Mutating a nanobody against a phage tail assembly protein

The target was a phage tail assembly protein from Acetobacter orientalis, or possibly one domain of it, and the binder was a nanobody. All structures here are models, and every effect on binding comes from calculation rather than experiment. Residues are numbered sequentially along each chain, not by an antibody scheme.

Target sequence: MNSEATVADDLPPTLTIELDPPIEVKGGATYSELNLSEPLSGQVLNAEKHLKGNFGAAELRLYALTLVSQNSGVPMNVLRDYCPIGTLNRAANYLQRFIEAGQGTGAS

Starting nanobody: QVQLQESGGGLVQAGGSLRLSCAASGSNLFLASWTWYRQAPGKQREWVATMEVFGDTSYASSVEGRFTLSRDNAKNTVYLQMNSLKPEDTAVYYCNLRLRGIDYWGQGTQVTVSS

The starting design used all three binding loops. In CDR1, N28, F30 and L31 lay against a largely hydrophobic patch formed by target L51, F55, G56, L60 and Y63. In CDR2, F54 nestled among the target's helical residues L60, Y63, A64, N89, A92 and N93, while its backbone hydrogen-bonded to N89 and N93. Beside it, V53 rested on target Q96, E52 touched target N93 and formed a salt bridge with R97, and D56 hydrogen-bonded to target N93. In CDR3, R100 paired with target E48, and both R100 and G101 made backbone hydrogen bonds to target E100. Framework W47 leaned on target A5.

Each variant was made from the best design so far and compared with it, and its mutations were carried forward only if it came out ahead.

1. L31Q/R100P was predicted to bind much more weakly. The variant had no reliable pose, so its contacts are unknown. Glutamine put a polar group where leucine had met target L51, L60 and Y63. Proline can neither pair with target E48 nor donate a backbone hydrogen bond, so either mutation could have been costly.

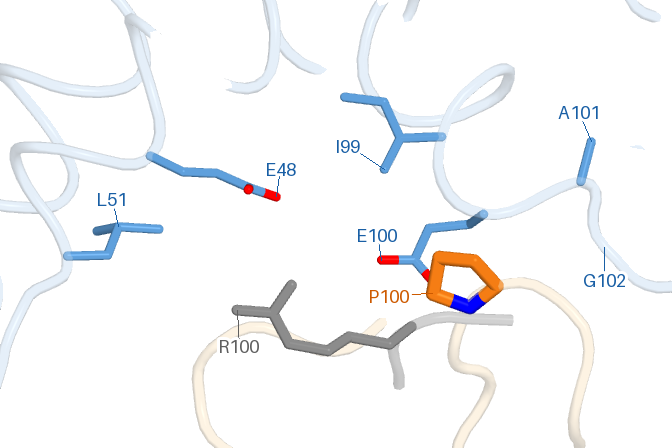
R100P, laid onto the earlier design's pose near target E48, L51 and E100, with the old side chain gray, the new one orange and target residues blue. Dashes in these pictures mark polar contacts in a single prediction; the description keeps to bonds found in a majority of the models.

2. With F30L/D56G, predicted affinity increased, and this became the best design so far. The smaller L30 kept only target G56 of phenylalanine's three partners, and the new glycine gave up aspartate's hydrogen bond to target N93. The pose shifted, and L31 lost target L60 while R100 lost its backbone bond to target E100. These losses do not explain the gain, though smaller residues may have let the loops settle more comfortably.

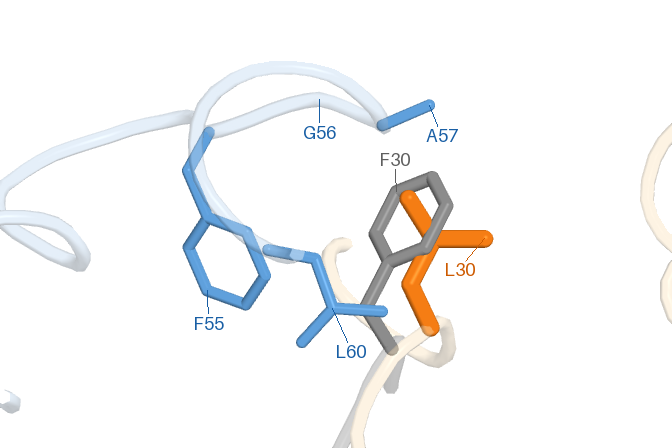
F30L beside target F55, G56, A57 and L60.

3. The modelled interface deteriorated with R100S/G101V. R100, which by now only grazed the target, became a serine with similarly faint contacts. V101 lay against target G102 and Q103 but lacked glycine's backbone bond to E100. The pose moved and binder S33 found a hydrogen bond to target E100, apparently too little to make up for the changes in CDR3.

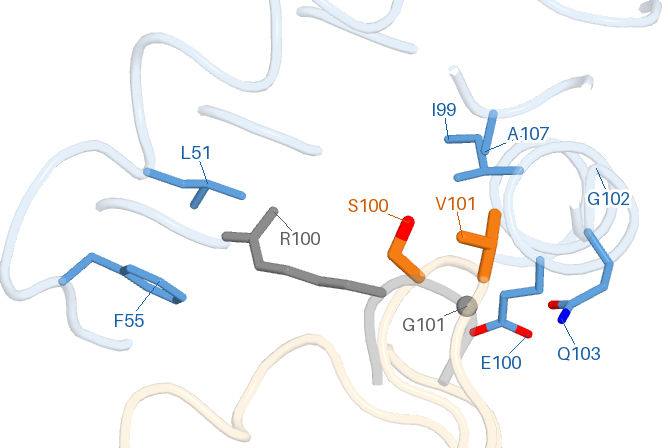
R100S and G101V near target I99, E100, G102 and Q103.

4. L31A/V53P sharply decreased predicted affinity. Alanine lost leucine's contact with target L51 and only brushed L60 and Q96, while proline no longer rested on target Q96 as valine had. Both mutations thinned the packing, and proline may also have strained the backbone next to binder F54.

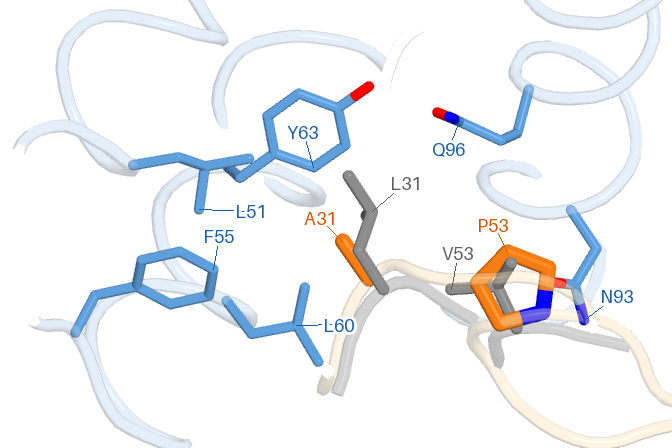
L31A and V53P with target L51, L60, N93 and Q96.

5. G55N/G56K was predicted to bind more weakly. Both binder glycines had only skimmed target N93, and their replacements did the same, so the contacts offer no explanation. The loop may have needed glycine's flexibility at one of these positions, or lysine may have been unwelcome near the positively charged target R97.

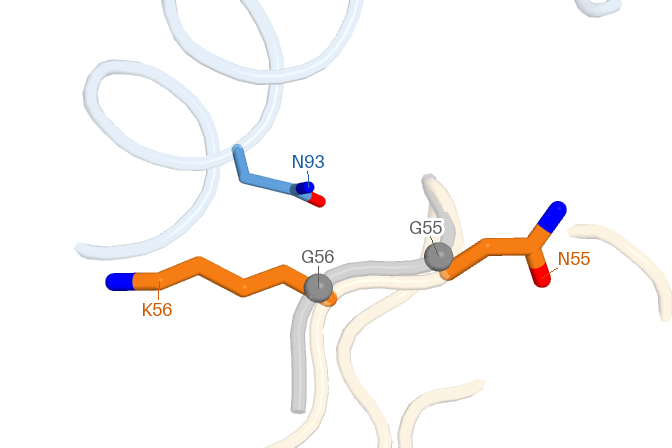
The binder's G55N and G56K next to target N93.

6. Predicted affinity fell steeply with F54V/G101Y, and no dependable pose emerged. F54 had spanned the pocket between target L60, Y63, A64, N89, A92 and N93, which a short, branched valine would probably leave partly empty. Tyrosine also added bulk where glycine had bonded to target E100, so the two effects could not be separated.

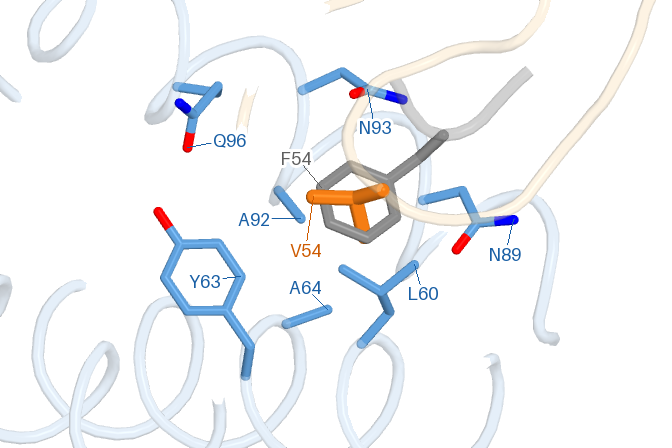
F54V among target L60, Y63, A64, N89, A92 and N93.

7. L30Q/G101Y made the modelled interface deteriorate badly. Q30 still touched target G56, and Y101 kept the backbone bond to target E100 while adding contact with I99. Binder R100 even formed a salt bridge with target E48, although L31 slipped off target L51. A polar residue beside the hydrophobic patch or an awkward tyrosine may have been responsible, but the contacts alone do not account for so large a decline.

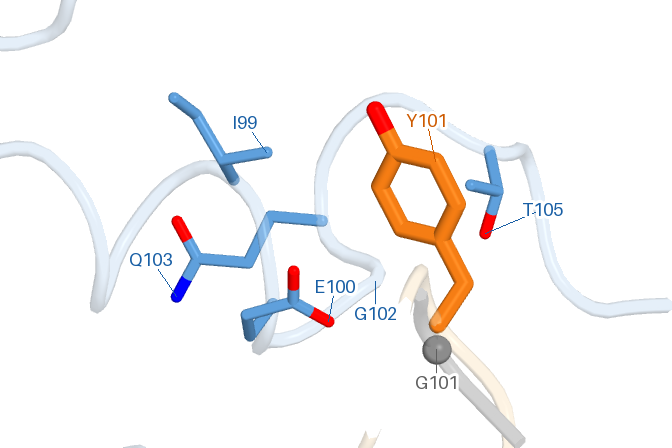
G101Y near target I99, E100, G102 and Q103.

8. F54N/G55T was predicted to bind far more weakly. It could not be placed on the target with confidence. Asparagine offered a small polar amide to the pocket in which phenylalanine had met target L60, Y63 and A64, probably a poor match. Threonine may also have restricted the loop beside target N93.

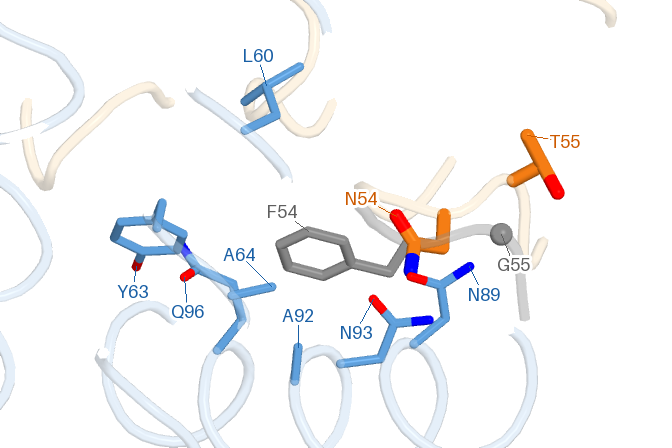
F54N and G55T with target L60, Y63, A64 and N93.

9. E52N/R98N brought a large decrease in predicted affinity and left the pose uncertain. E52 had lain against target N93, while R98 had only light contact with target E100 and Q103 to T105. Such modest contacts hardly explain the result. The two long, charged side chains may have helped shape the binding loops, or R98 may have complemented the charge of target E100.

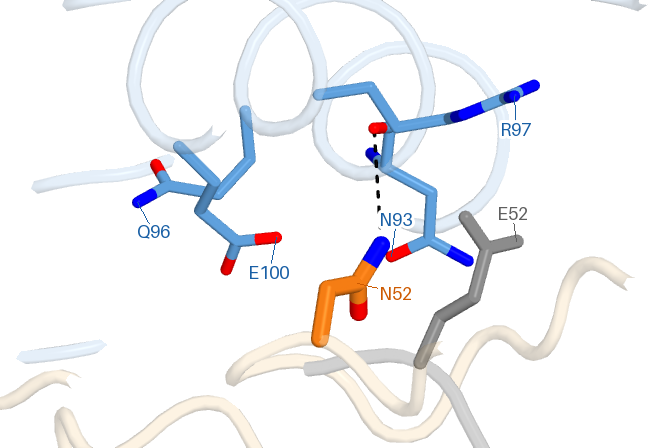
E52N near target N93, Q96 and R97.

10. With L31Y/G55R, the modelled interface deteriorated. Yet tyrosine reached much further than leucine, touching target L51, F55, L60, Y63 and Q96 and hydrogen-bonding to the last two. R55 also gained a backbone bond to target N93. Extra contacts need not mean a better fit, and crowding or the cost of burying polar groups may have outweighed them.

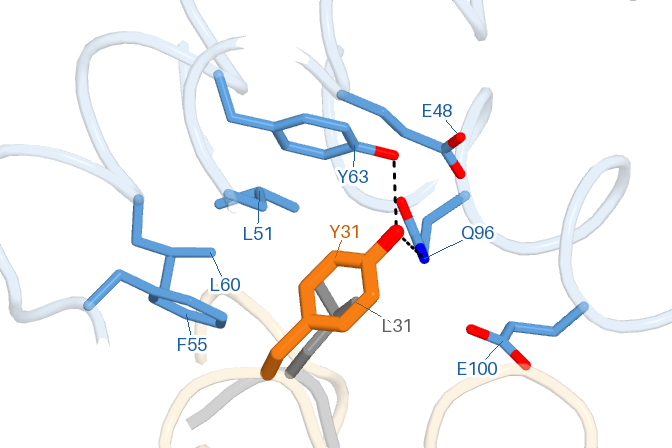
L31Y among target L51, F55, L60, Y63 and Q96.

11. L31N/S58T decreased predicted affinity. Asparagine touched target F55 in place of L51, while T58 made only a glancing contact with target R97, where serine had had no steady partner. Every replacement of L31 so far had been part of a losing pair, which suggested, without isolating the cause, that this patch suited a medium-sized hydrophobic residue.

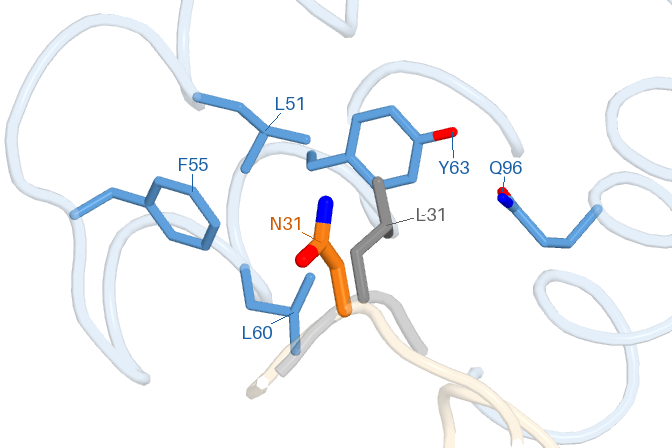
L31N near target L51, F55, L60 and Y63.

12. L30I/L99K left predicted affinity essentially unchanged, and neither mutation was kept. Isoleucine spread across target F55, G56, A57 and L60, where leucine had met only G56, and binder L31 gained target F55. K99 stayed at the fringe of target E100, like the leucine before it, and formed no salt bridge. Position 30 appeared to accept either aliphatic side chain.

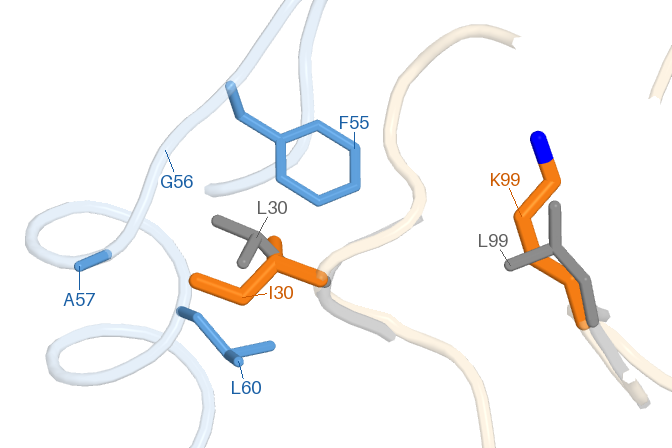
L30I beside target F55, G56, A57 and L60.

13. N28I/R100T was predicted to bind much more weakly. Isoleucine still touched target F55 but could not make asparagine's hydrogen bond to the backbone of target G53. T100 kept faint contact with target E100 and Q103 and no longer reached L51 or F55. Binder L31 traded target L51 for L60, and F54 gained target Q96. The lost hydrogen bond and the missing arginine were both plausible causes.

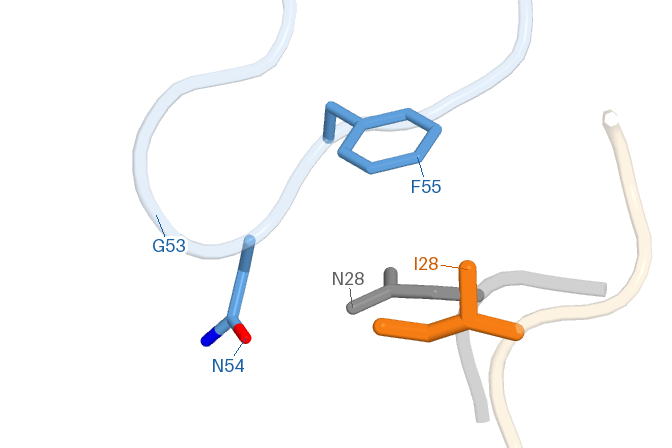
N28I by the target loop residues G53, N54 and F55.

14. The modelled interface held about level with E52W/F54M, so the best design so far stood. Tryptophan lay against target N93 and R97. Methionine kept target L60, A64, N89 and N93, lost Y63 and A92, and added a backbone bond to N89. The pose shifted, and R100 regained its backbone bond to target E100. A long, flexible hydrophobic side chain could apparently stand in for the ring, at least alongside W52.

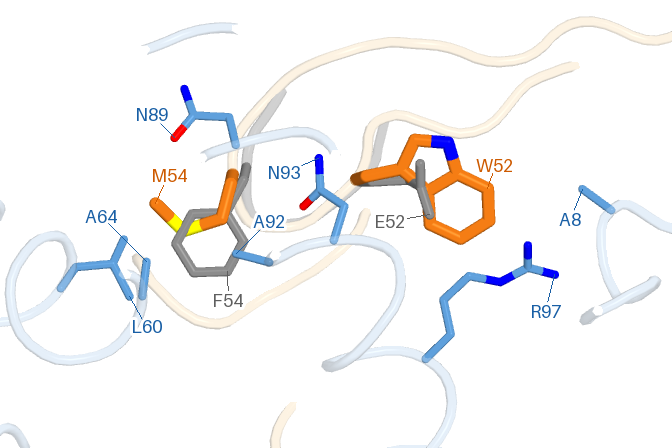
E52W and F54M with target L60, A64, N89, N93 and R97.

15. F54V/G55I caused a steep drop in predicted affinity. As in variant 6, a valine at position 54 came with no trustworthy pose, this time with a different partner mutation. That strengthened the inference that valine was too short for the pocket at target L60 and A64, although a branched isoleucine next door may have added strain.

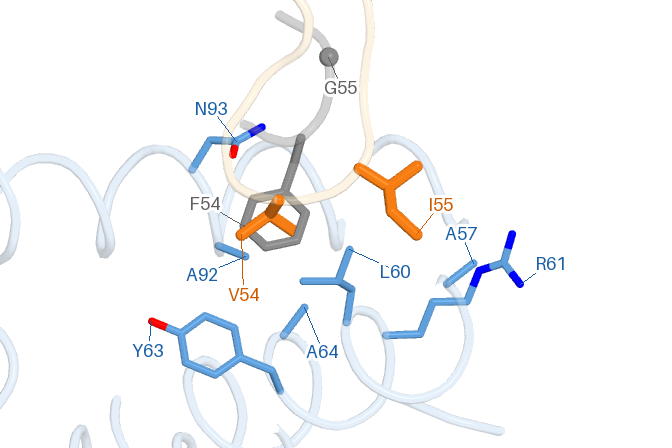
F54V and G55I near target L60, Y63, A64 and N93.

16. F54Y/G56R was predicted to bind far more weakly. Again the pose was unresolved. Tyrosine adds only a hydroxyl to phenylalanine, but a snug pocket may have offered that group neither room nor a partner. Arginine could also have been responsible, since it placed a positive charge at binder position 56, as lysine had in the weaker variant 5.

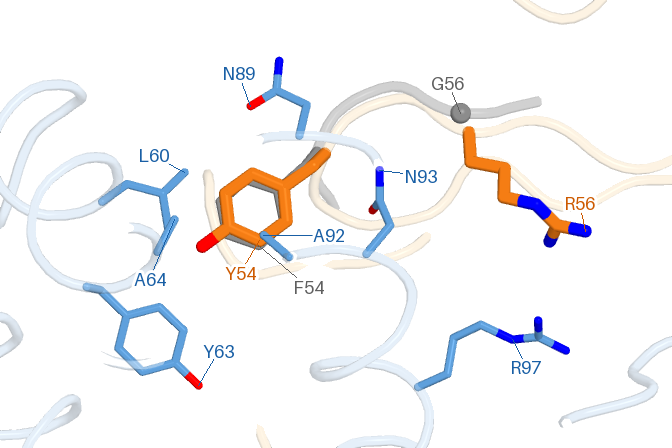
F54Y and G56R with target L60, Y63, A64, N93 and R97.

17. With T50L/G101R, the modelled interface improved, and both mutations were carried forward. L50 had no steady target contact, whereas threonine had touched target V7. R101 preserved the backbone bond to target E100 and also lay against that residue, while R100 recovered its own backbone bond to it. Unlike valine or tyrosine, arginine is flexible and positive, which may suit this acidic spot, though leucine could have helped from within the nanobody.

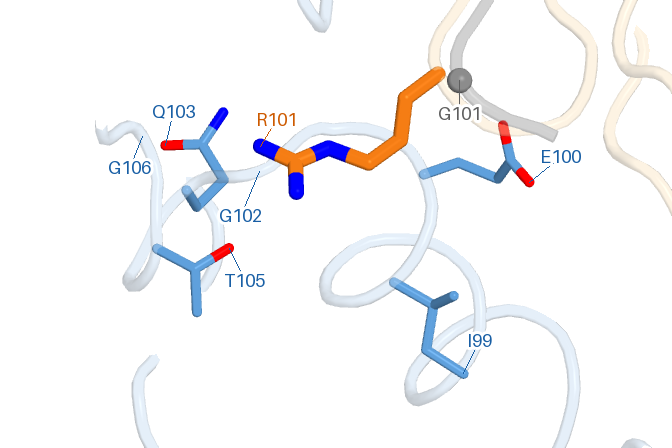
G101R near target I99, E100, G102 and Q103.

18. E52Q/G55E made no appreciable difference to predicted affinity and was not kept. Glutamine touched target N93 as glutamate had, suggesting that position 52 did not need a charge. E55 only brushed target N89 and N93, losing the backbone bond that glycine now made to N93. Binder D103 gained a backbone bond to target G106 while N28 lost its bond to target G53, and these changes may have balanced out.

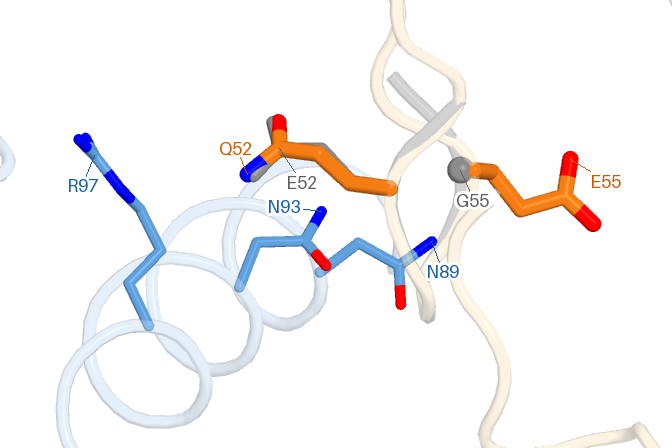
E52Q and G55E near target N89, N93 and R97.

The best design overall was variant 17, carrying F30L/T50L/D56G/G101R. It was predicted to bind far more tightly than the starting nanobody, and its interface was modelled with confidence.

Final nanobody: QVQLQESGGGLVQAGGSLRLSCAASGSNLLLASWTWYRQAPGKQREWVALMEVFGGTSYASSVEGRFTLSRDNAKNTVYLQMNSLKPEDTAVYYCNLRLRRIDYWGQGTQVTVSS

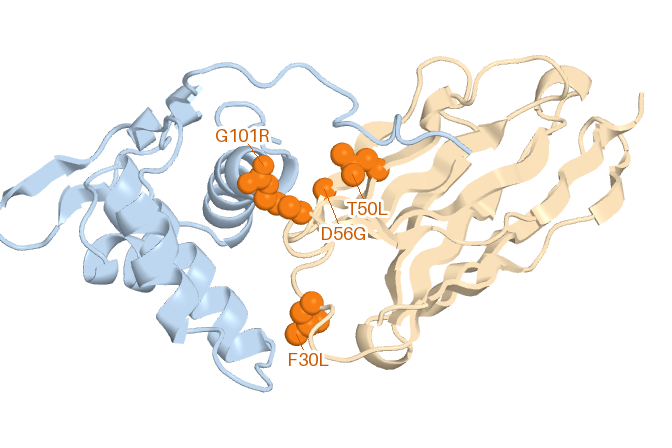
The whole final complex, with the target pale blue, the binder pale orange and the side chains that differ from the start as orange spheres.

The predictions favored three areas of contact, although mutations always came in pairs and so the role of each remains an inference. At the center, binder position 54 called for a sizeable hydrophobic side chain in the pocket lined by target L60, Y63, A64, N89, A92 and N93. Phenylalanine served well and methionine was tolerated alongside W52, whereas variants with valine, asparagine or tyrosine fared very poorly. Around it, V53 rested on target Q96, the backbones of F54 and G55 bonded to target N93, and position 52 accepted glutamate, glutamine or tryptophan. Glycine was favored at binder position 56.

In CDR1, the models favored leucine or isoleucine at position 30 against target G56, leucine at 31 against target L51 and Y63, and N28 hydrogen-bonding to the backbone of target G53 and F55. In CDR3, they favored arginines. R100 formed a salt bridge with target E48, R100 and R101 made backbone bonds to target E100, and R98 bonded to that residue's backbone.

The predictions argued against polar residues at binder positions 30 and 31, proline at 53, positive charge at 56, valine or tyrosine at 101, and replacing R98 or R100 with shorter side chains. They did not reward added contacts as such, favoring instead a filled hydrophobic pocket, moderate side chains in CDR1 and positive charge facing the target's glutamates.